# Mutating a minibinder against SigX

The target is the RNA polymerase sigma factor SigX from Botrimarina mediterranea.

Target sequence: MRTVAKPHQAMDKSEEYQEVVEQLVGMQLALHRYLLTILGDSDAASTVLQEANIVLLKKWADYTPGTNFVAWARSVAYMQALAYVRDRRRERLVFSEEVVRQLEQRAELNDDTSEDRLALRHCLAQLSKGSLELVQLRYRDGSTIDEMAGKMGKSSSSIKVALHRIRRGLLTCVQRQLADVRN

Starting minibinder: MKEIRKKFIKRFEKYNKKYLRKEKKYRKLKDKGDKKNKKEIQKVKLEIQLLQIQKQLVPIYYEAKFQ

In silico complex, binder last:
Amino acid sequence: MRTVAKPHQAMDKSEEYQEVVEQLVGMQLALHRYLLTILGDSDAASTVLQEANIVLLKKWADYTPGTNFVAWARSVAYMQALAYVRDRRRERLVFSEEVVRQLEQRAELNDDTSEDRLALRHCLAQLSKGSLELVQLRYRDGSTIDEMAGKMGKSSSSIKVALHRIRRGLLTCVQRQLADVRN
Amino acid sequence: MKEIRKKFIKRFEKYNKKYLRKEKKYRKLKDKGDKKNKKEIQKVKLEIQLLQIQKQLVPIYYEAKFQ
């Protein structure tokens, strides 16, 4: 009984959770668009999306791997949108899930690329080399603030300030890009 | 790639929770009255918008890393 194949070749609960989170992360823009269609308000859609993320992450084990993840995630998001409207006493513009699906088909808004993502990519291309390096260390490479501070010979406070300034610049740029597109 | 994947997931969870805490604060300020808390409401709204930028940076680089 010495040579034992690694028993975790069966589907590990930790690996199942990671798969659910990866699919959910890949859907963030699509879910936001779906919720925007339902709620008619971008700020409300953003709030409900984050609330739906919490529910989806808590109930991840209810998802059956191999089934339609998009349908499952949209169902949870829809129920969160209904709760949001009820809590804020709206007469509503919340449509049935079937009506929303039909609107998405007719509006040709089933593109996974959103105006927000395209605008942000454009704005990232406008950053100076130094600013882009900080963004890539933080968001592409996954470095902590402390790791970045150590690598660059700066204080963690200095790195936080720089990242905050960069994020403000990105926000302004994205807002301008979205205003241009809507014209 | 497992280590980067875990960091990415951990960040998604962190930013999502932080967004909801700030949005809850924003709602409490709005419920108390816009006139009295106008500056604080604007500050919290900016913080929420900056968090949304952070959240969108994560999937942009995640997609590039794993596509």
């Amino acid at each position: 009984m010495r040579t034992v194949a690694k028993p975790h070749q069966a589907m590990d609960k930790s690996e199942e959770y990671q798969e659910v989170v990866e699919q959910l992360v890949g859907m963030q823009l699509a879910l936001h668009r779906y919720l925007l269609t339902i709620l008619g308000d971008s700020d409300a859609a953003s709030t409900v999306l984050q609330e739906a993320n919490i529910v989806l992450l808590k109930k991840w084990a209810d998802y059956t791997p191999g089934t339609n993840f998009v349908a499952w995630a949209r169902s949870v998001a829809y129920m969160q949108a209904l709760a949001y409207v009820r809590d804020r006493r709206r007469e509503r513009l919340v449509f049935s899930e079937e009506v929303v699906r039909q609107l998405e088909q007719r509006a040709e808004l089933n593109d996974d690329t959103s105006e927000d993502r395209l605008a942000l990519r454009h704005c990232l291309a406008q950053l100076s080399k130094g600013s882009l390096e900080l963004v890539q260390l933080r968001y592409r490479d996954g470095s902590t603030i402390d790791e970045m501070a150590g690598k660059m010979g700066k204080s963690s406070s200095s790195i936080k300030v720089a990242l905050h300034r960069i994020r403000r610049g990105l926000l302004t740029c994205v807002q301008r890009q979205l205003a241009d597109v809507r014209n | 790639m497992k280590e980067i994947r875990k960091k990415f997931i951990k960040r998604f969870e962190k930013y999502n929770k932080k967004y909801l805490r700030k949005e809850k604060k924003y709602r409490k300020l709005k419920d108390k009255g816009d006139k009295k808390n106008k500056k604080e409401i604007q500050k919290v709204k900016l913080e929420i918008q900056l968090l949304q930028i952070q959240k969108q940076l994560v999937p942009i680089y995640y997609e590039a890393k794993f596509q």

All structures and binding outcomes described here were computed, not measured.

## Trial 1: V58F and I60Y

Together, V58F and I60Y were predicted to leave binding about unchanged. The starting design had no reliable placement on the target. In the variant, F58 lay against the target's Y139, and Y60 against its L120, R121 and L124. These contacts brought no clear advantage, so the starting design remained the current lead.

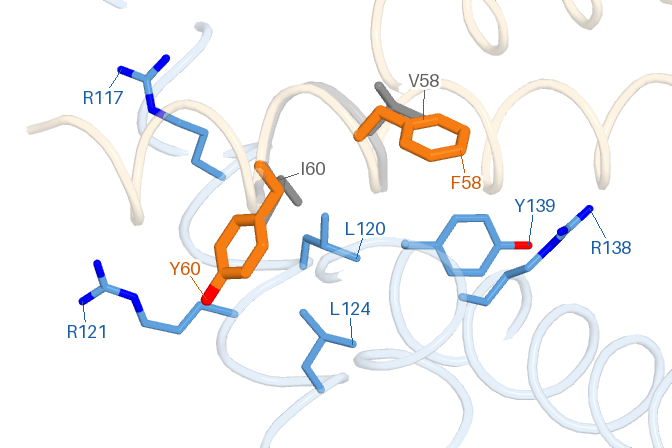
V58F and I60Y near the target's L120, R121, L124 and Y139, with old side chains gray, new ones orange and target residues blue. Only one of the repeated predictions is pictured each time, with dashes for its possible hydrogen bonds; the text counts only contacts that most of the models share.

## Trial 2: R11I and E63P

The variant with R11I and E63P scored below the current lead and was dropped. Neither design docked convincingly, leaving no contacts to compare. Proline may have disturbed the binder's second helix, but its effect could not be separated from that of R11I in the first.

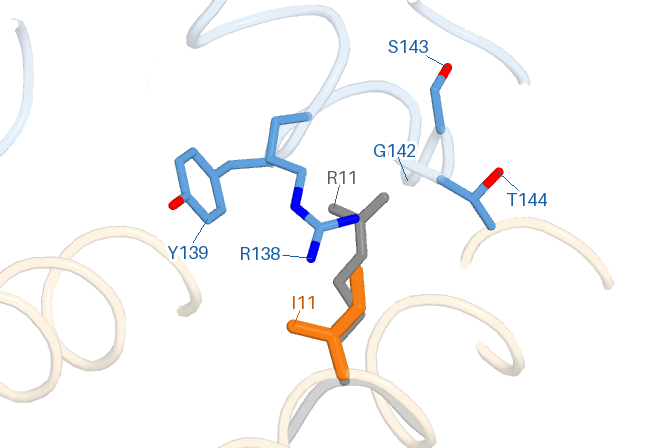
R11I beside the target's R138, Y139 and G142.

## Trial 3: Q52R

Q52R was predicted to be harmless but no help, and was not kept. The arginine, in the second helix, found no lasting partner on the target.

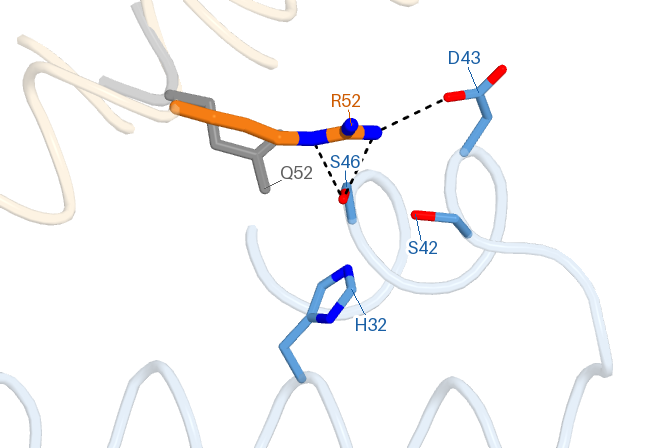
Q52R with the target's H32, S42, D43 and S46.

## Trial 4: F8Y

F8Y scored level with the current lead and was set aside. With or without the added hydroxyl in its first helix, the binder's position remained uncertain.

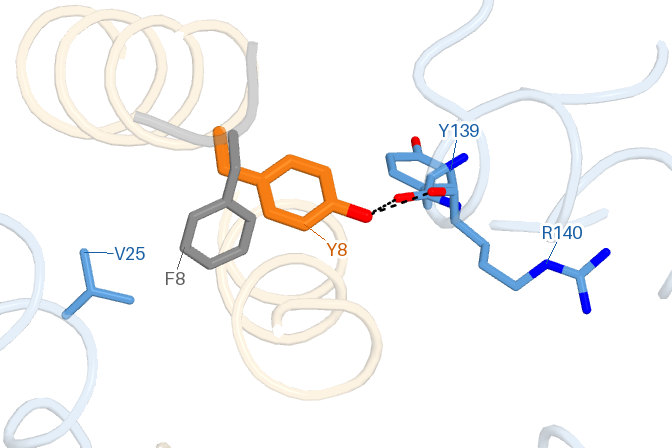
F8Y with the target's V25, Y139 and R140.

## Trial 5: Q54E

Q54E was predicted to improve binding, and this variant became the current lead. The previously unplaced binder now had a defined pose. From the second helix, E54 formed a salt bridge with the target's R167 and a hydrogen bond with its Y139, packing against both. Glutamate is about the size of glutamine but negatively charged, so pairing with the arginine probably helped anchor the helix.

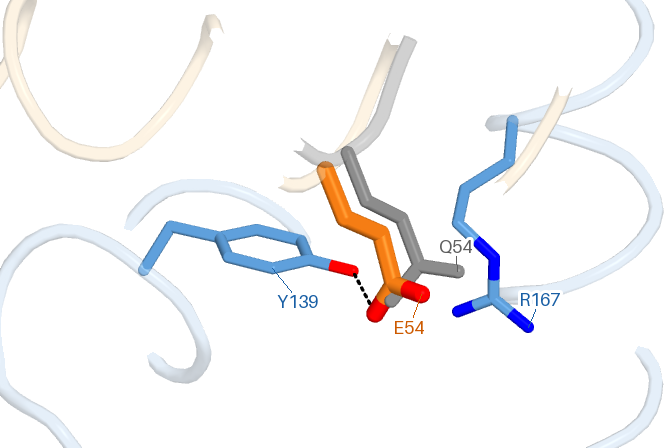
Q54E beside the target's Y139 and R167.

## Trial 6: K38E

K38E was predicted to have little effect on binding and was not adopted. Neither side chain at this second-helix position made persistent contact with the target. Elsewhere, the binder's R11 gained contacts with the target's R138 and S143, while the binder's K14 came near the like-charged R138.

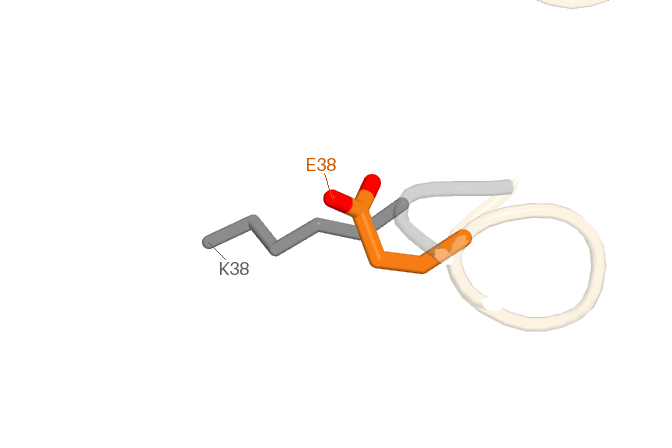
K38E, with no target residue close enough to draw.

## Trial 7: I60E

I60E scored about the same as the current lead, which stayed in place. Isoleucine had packed against the target's L120, R121 and L124. Glutamate gave up both leucines but formed a salt bridge with R121. Meanwhile, the binder's E63 lost its bridges to the target's R117 and R121, and the binder's R11 gained a backbone hydrogen bond with the target's S143. The gains and losses may have roughly canceled.

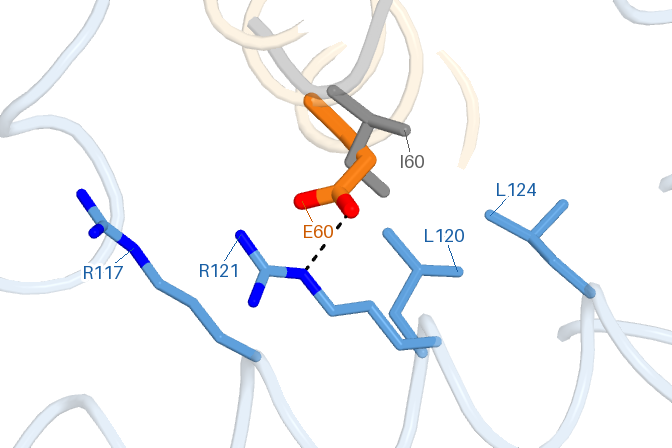
I60E among the target's R117, L120, R121 and L124.

## Trial 8: P59V

P59V was predicted to stabilize the complex and was carried forward. Both proline and valine touched the target's V25, and the binder's K65 lost a salt bridge with the target's D141, so the contacts did not explain the gain. Proline lacks the backbone NH needed for helical hydrogen bonding, and replacing it may have steadied the second helix.

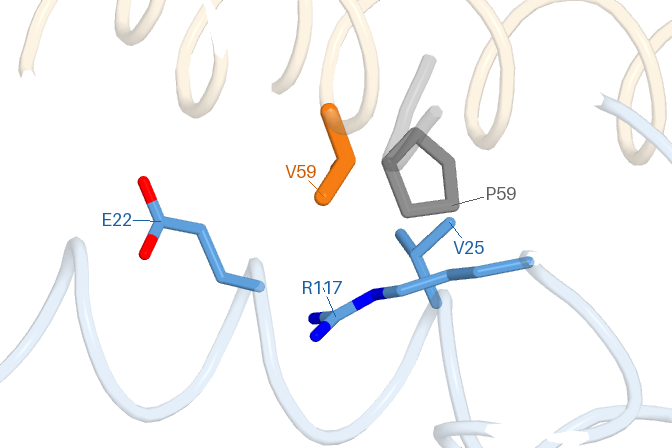
P59V near the target's E22, V25 and R117.

## Trial 9: Y15V and L57R

With Y15V and L57R, the design was predicted to bind far worse, and the pair was rejected. The binder's Y15 had only grazed the target's Y139, whereas L57 had nestled among the target's L120, L124, Y139 and L170. The variant had no dependable pose. Placing a charge in that hydrophobic pocket was a plausible cause, although Y15V may have contributed.

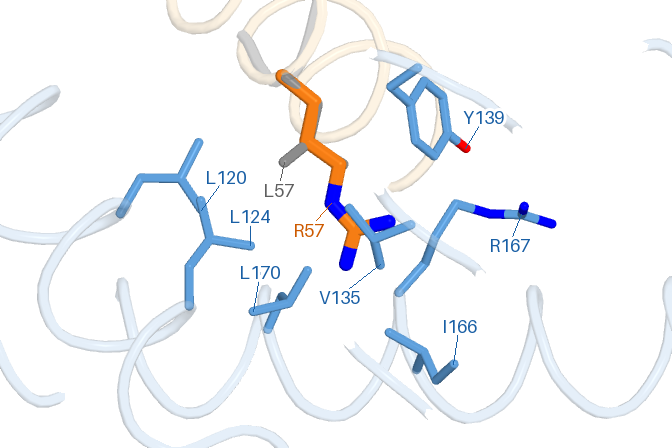
L57R, with the variant laid onto the earlier pose, among the target's L120, L124, Y139 and L170.

## Trial 10: L57F and I60V

L57F with I60V scored far below the current lead and was discarded. The binder's L57 had occupied the hydrophobic pocket and I60 had rested on the target's L120 and R121, but the variant could not be placed reliably. Both new residues were nonpolar, which suggested a problem of shape, though this trial could not show at which position.

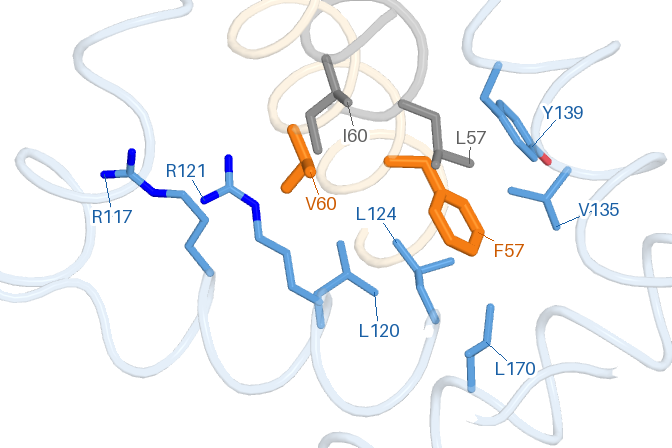
L57F and I60V near the target's L120, R121, L124, Y139 and L170.

## Trial 11: L50R

L50R was predicted to destabilize the complex severely and was not retained. Leucine had packed from the second helix onto the target's R167, R168 and L171; with arginine, no clear pose remained. The target's arginines can offer their carbon chains to a nonpolar neighbor, but their charged tips would probably repel another arginine.

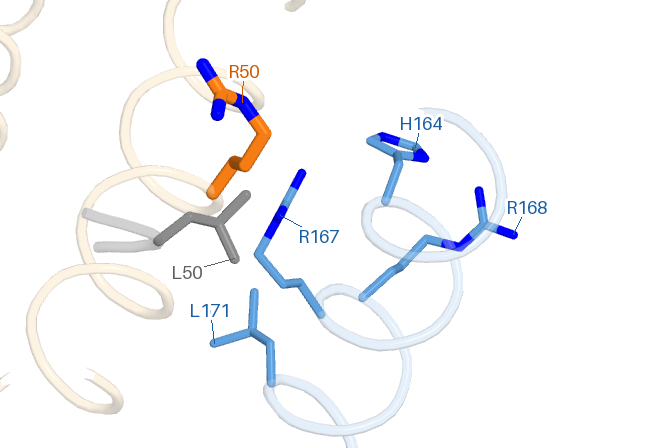
L50R facing the target's H164, R167, R168 and L171.

## Trial 12: L57F

On its own, L57F was predicted to impair binding greatly, so leucine stayed. The well-defined pose was lost, along with leucine's packing on the target's L120, L124, Y139 and L170. This mutation was therefore enough to account for trial 10, leaving the effect of I60V unknown. The pocket seemed to need leucine's size and shape as well as its hydrophobicity.

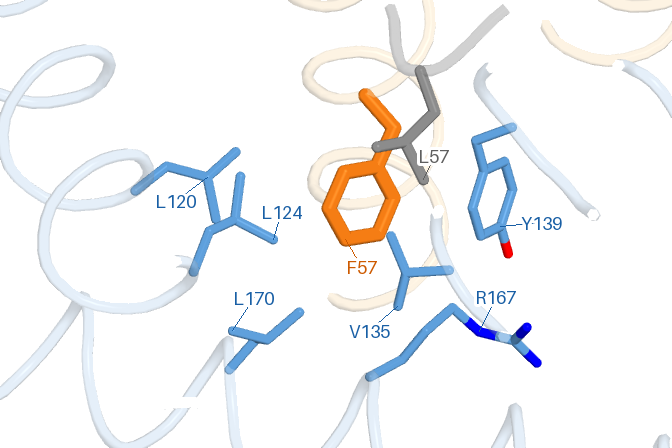
L57F among the target's L120, L124, V135, Y139 and L170.

## Trial 13: K45L

K45L was predicted to be neutral, and the current lead was unchanged. Lysine had only brushed the target's D43, and leucine made no consistent contact. The binder's R11 gained packing on the target's R138, while contacts with the target's Y17, Q18 and V25 disappeared at no apparent net cost.

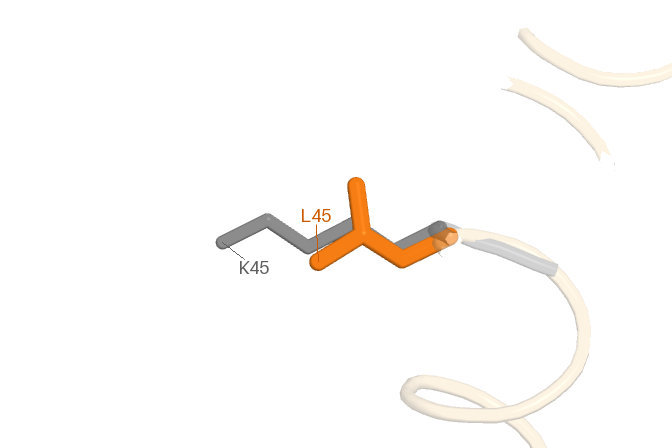
K45L, with the old binder laid onto the new pose and no target residue near enough to draw.

## Trial 14: E63F

E63F scored on a par with the current lead and was left behind. Glutamate had formed a salt bridge with the target's R117, whereas phenylalanine packed on its V25 and G26. The binder's Y19 also reached the target's T47, and the binder's I60 lost touch with the target's R121. The salt bridge thus appeared replaceable.

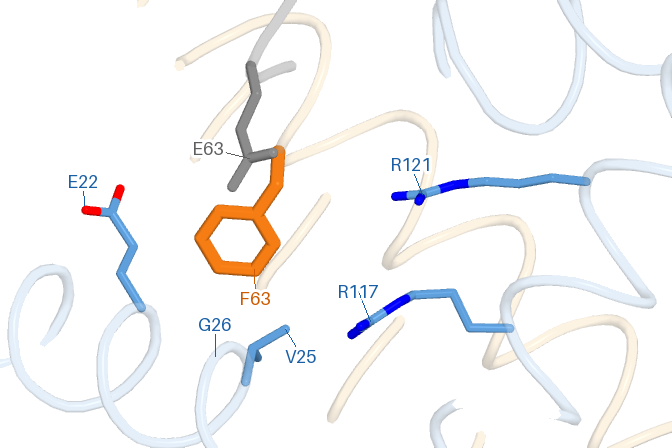
E63F with the target's V25, G26, R117 and R121.

## Trial 15: R27K and K30I

The design carrying R27K and K30I was predicted to bind better and became the current lead. In the first helix, R27 had sat near the target's like-charged R88, while K27, K30 and I30 had no regular partners. The pose shifted, and the binder's R5 lost a hydrogen bond with the target's Q18. Reduced repulsion may have helped, but neither mutation was tested alone.

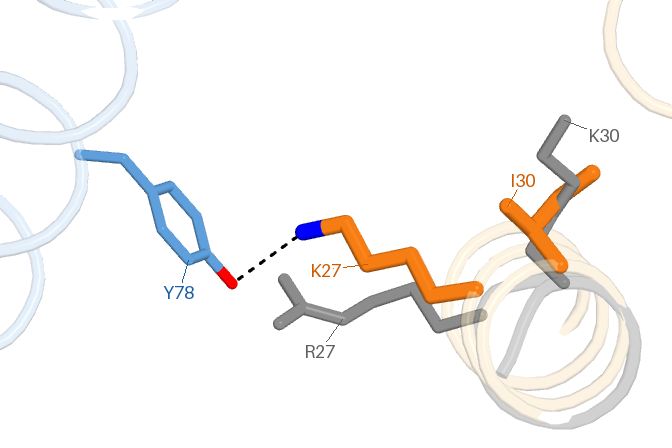
R27K and K30I near the target's Y78, with the old binder laid onto the new pose.

## Trial 16: D31E

D31E was predicted to make little difference and was not taken up. Neither acidic residue engaged the target from this first-helix position. The pose moved, ending the binder's K7 contacts with the target's G142 and separating the binder's R11 from the target's like-charged R138.

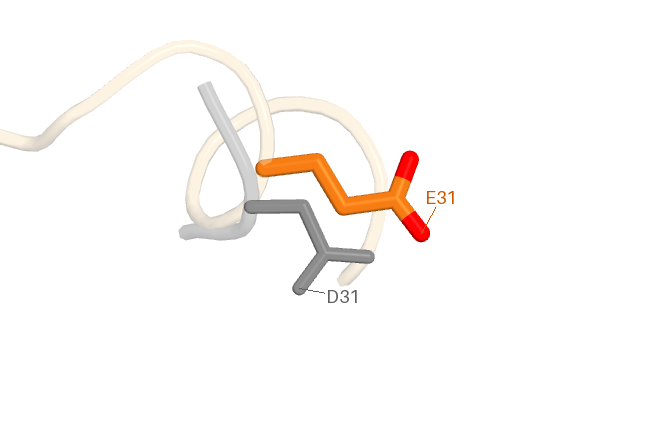
D31E, with the old binder laid onto the new pose and no target residue within drawing range.

## Trial 17: Y19R

Y19R was predicted to improve binding greatly and was kept. Neither tyrosine nor arginine at this first-helix position made sustained contact with the target. The pose shifted, and the binder's K7 and R11 lost the same contacts as in trial 16, where the prediction had hardly changed. The contacts therefore did not explain this large gain.

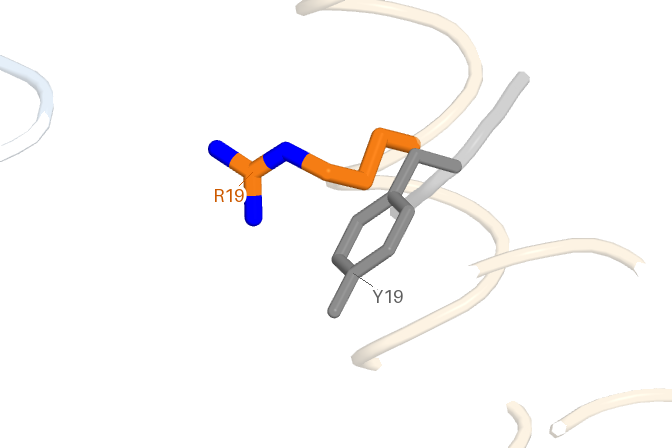
Y19R, with no target residue close enough to show.

## The final design

The best design combined Y19R, R27K, K30I, Q54E and P59V. It was predicted to bind far better than the start, with a confidently modelled interface.

Final sequence: MKEIRKKFIKRFEKYNKKRLRKEKKYKKLIDKGDKKNKKEIQKVKLEIQLLQIEKQLVVIYYEAKFQ

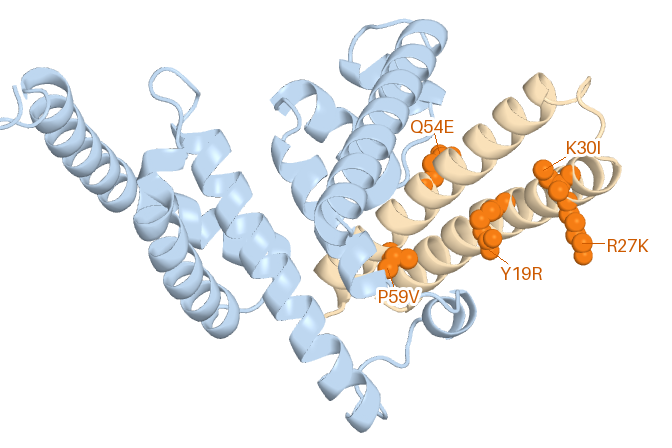
The whole final complex, with the target pale blue, the binder pale orange and side chains that differ from the start as orange spheres.

## What the predictions favor against SigX

The predictions favored a binder helix presenting nonpolar side chains to a hydrophobic patch bordered by arginines. At its center, the binder's L57 packed on the target's L120, L124, V135, Y139 and L170. The binder's L50 covered the target's R167, R168 and L171, and its I53 met the target's L170 and L171. The binder's Y61 lay against the target's V135, Q136, Y139 and R140, though neither I53 nor Y61 was varied.

Glutamate was favored at binder position 54, paired with the target's R167 and Y139, and valine was preferred to proline at 59. Positions 60 and 63, near the target's R117 and R121, tolerated either nonpolar or acidic side chains. Binder positions 19, 27 and 30 showed that mutations without steady target contacts could also improve predicted binding.

The predictions argued most strongly against arginine at binder position 50 and phenylalanine at 57. Arginine at 57 also looked unfavorable, although it was only tried alongside another mutation. Leucine remained the best-supported choice at both positions.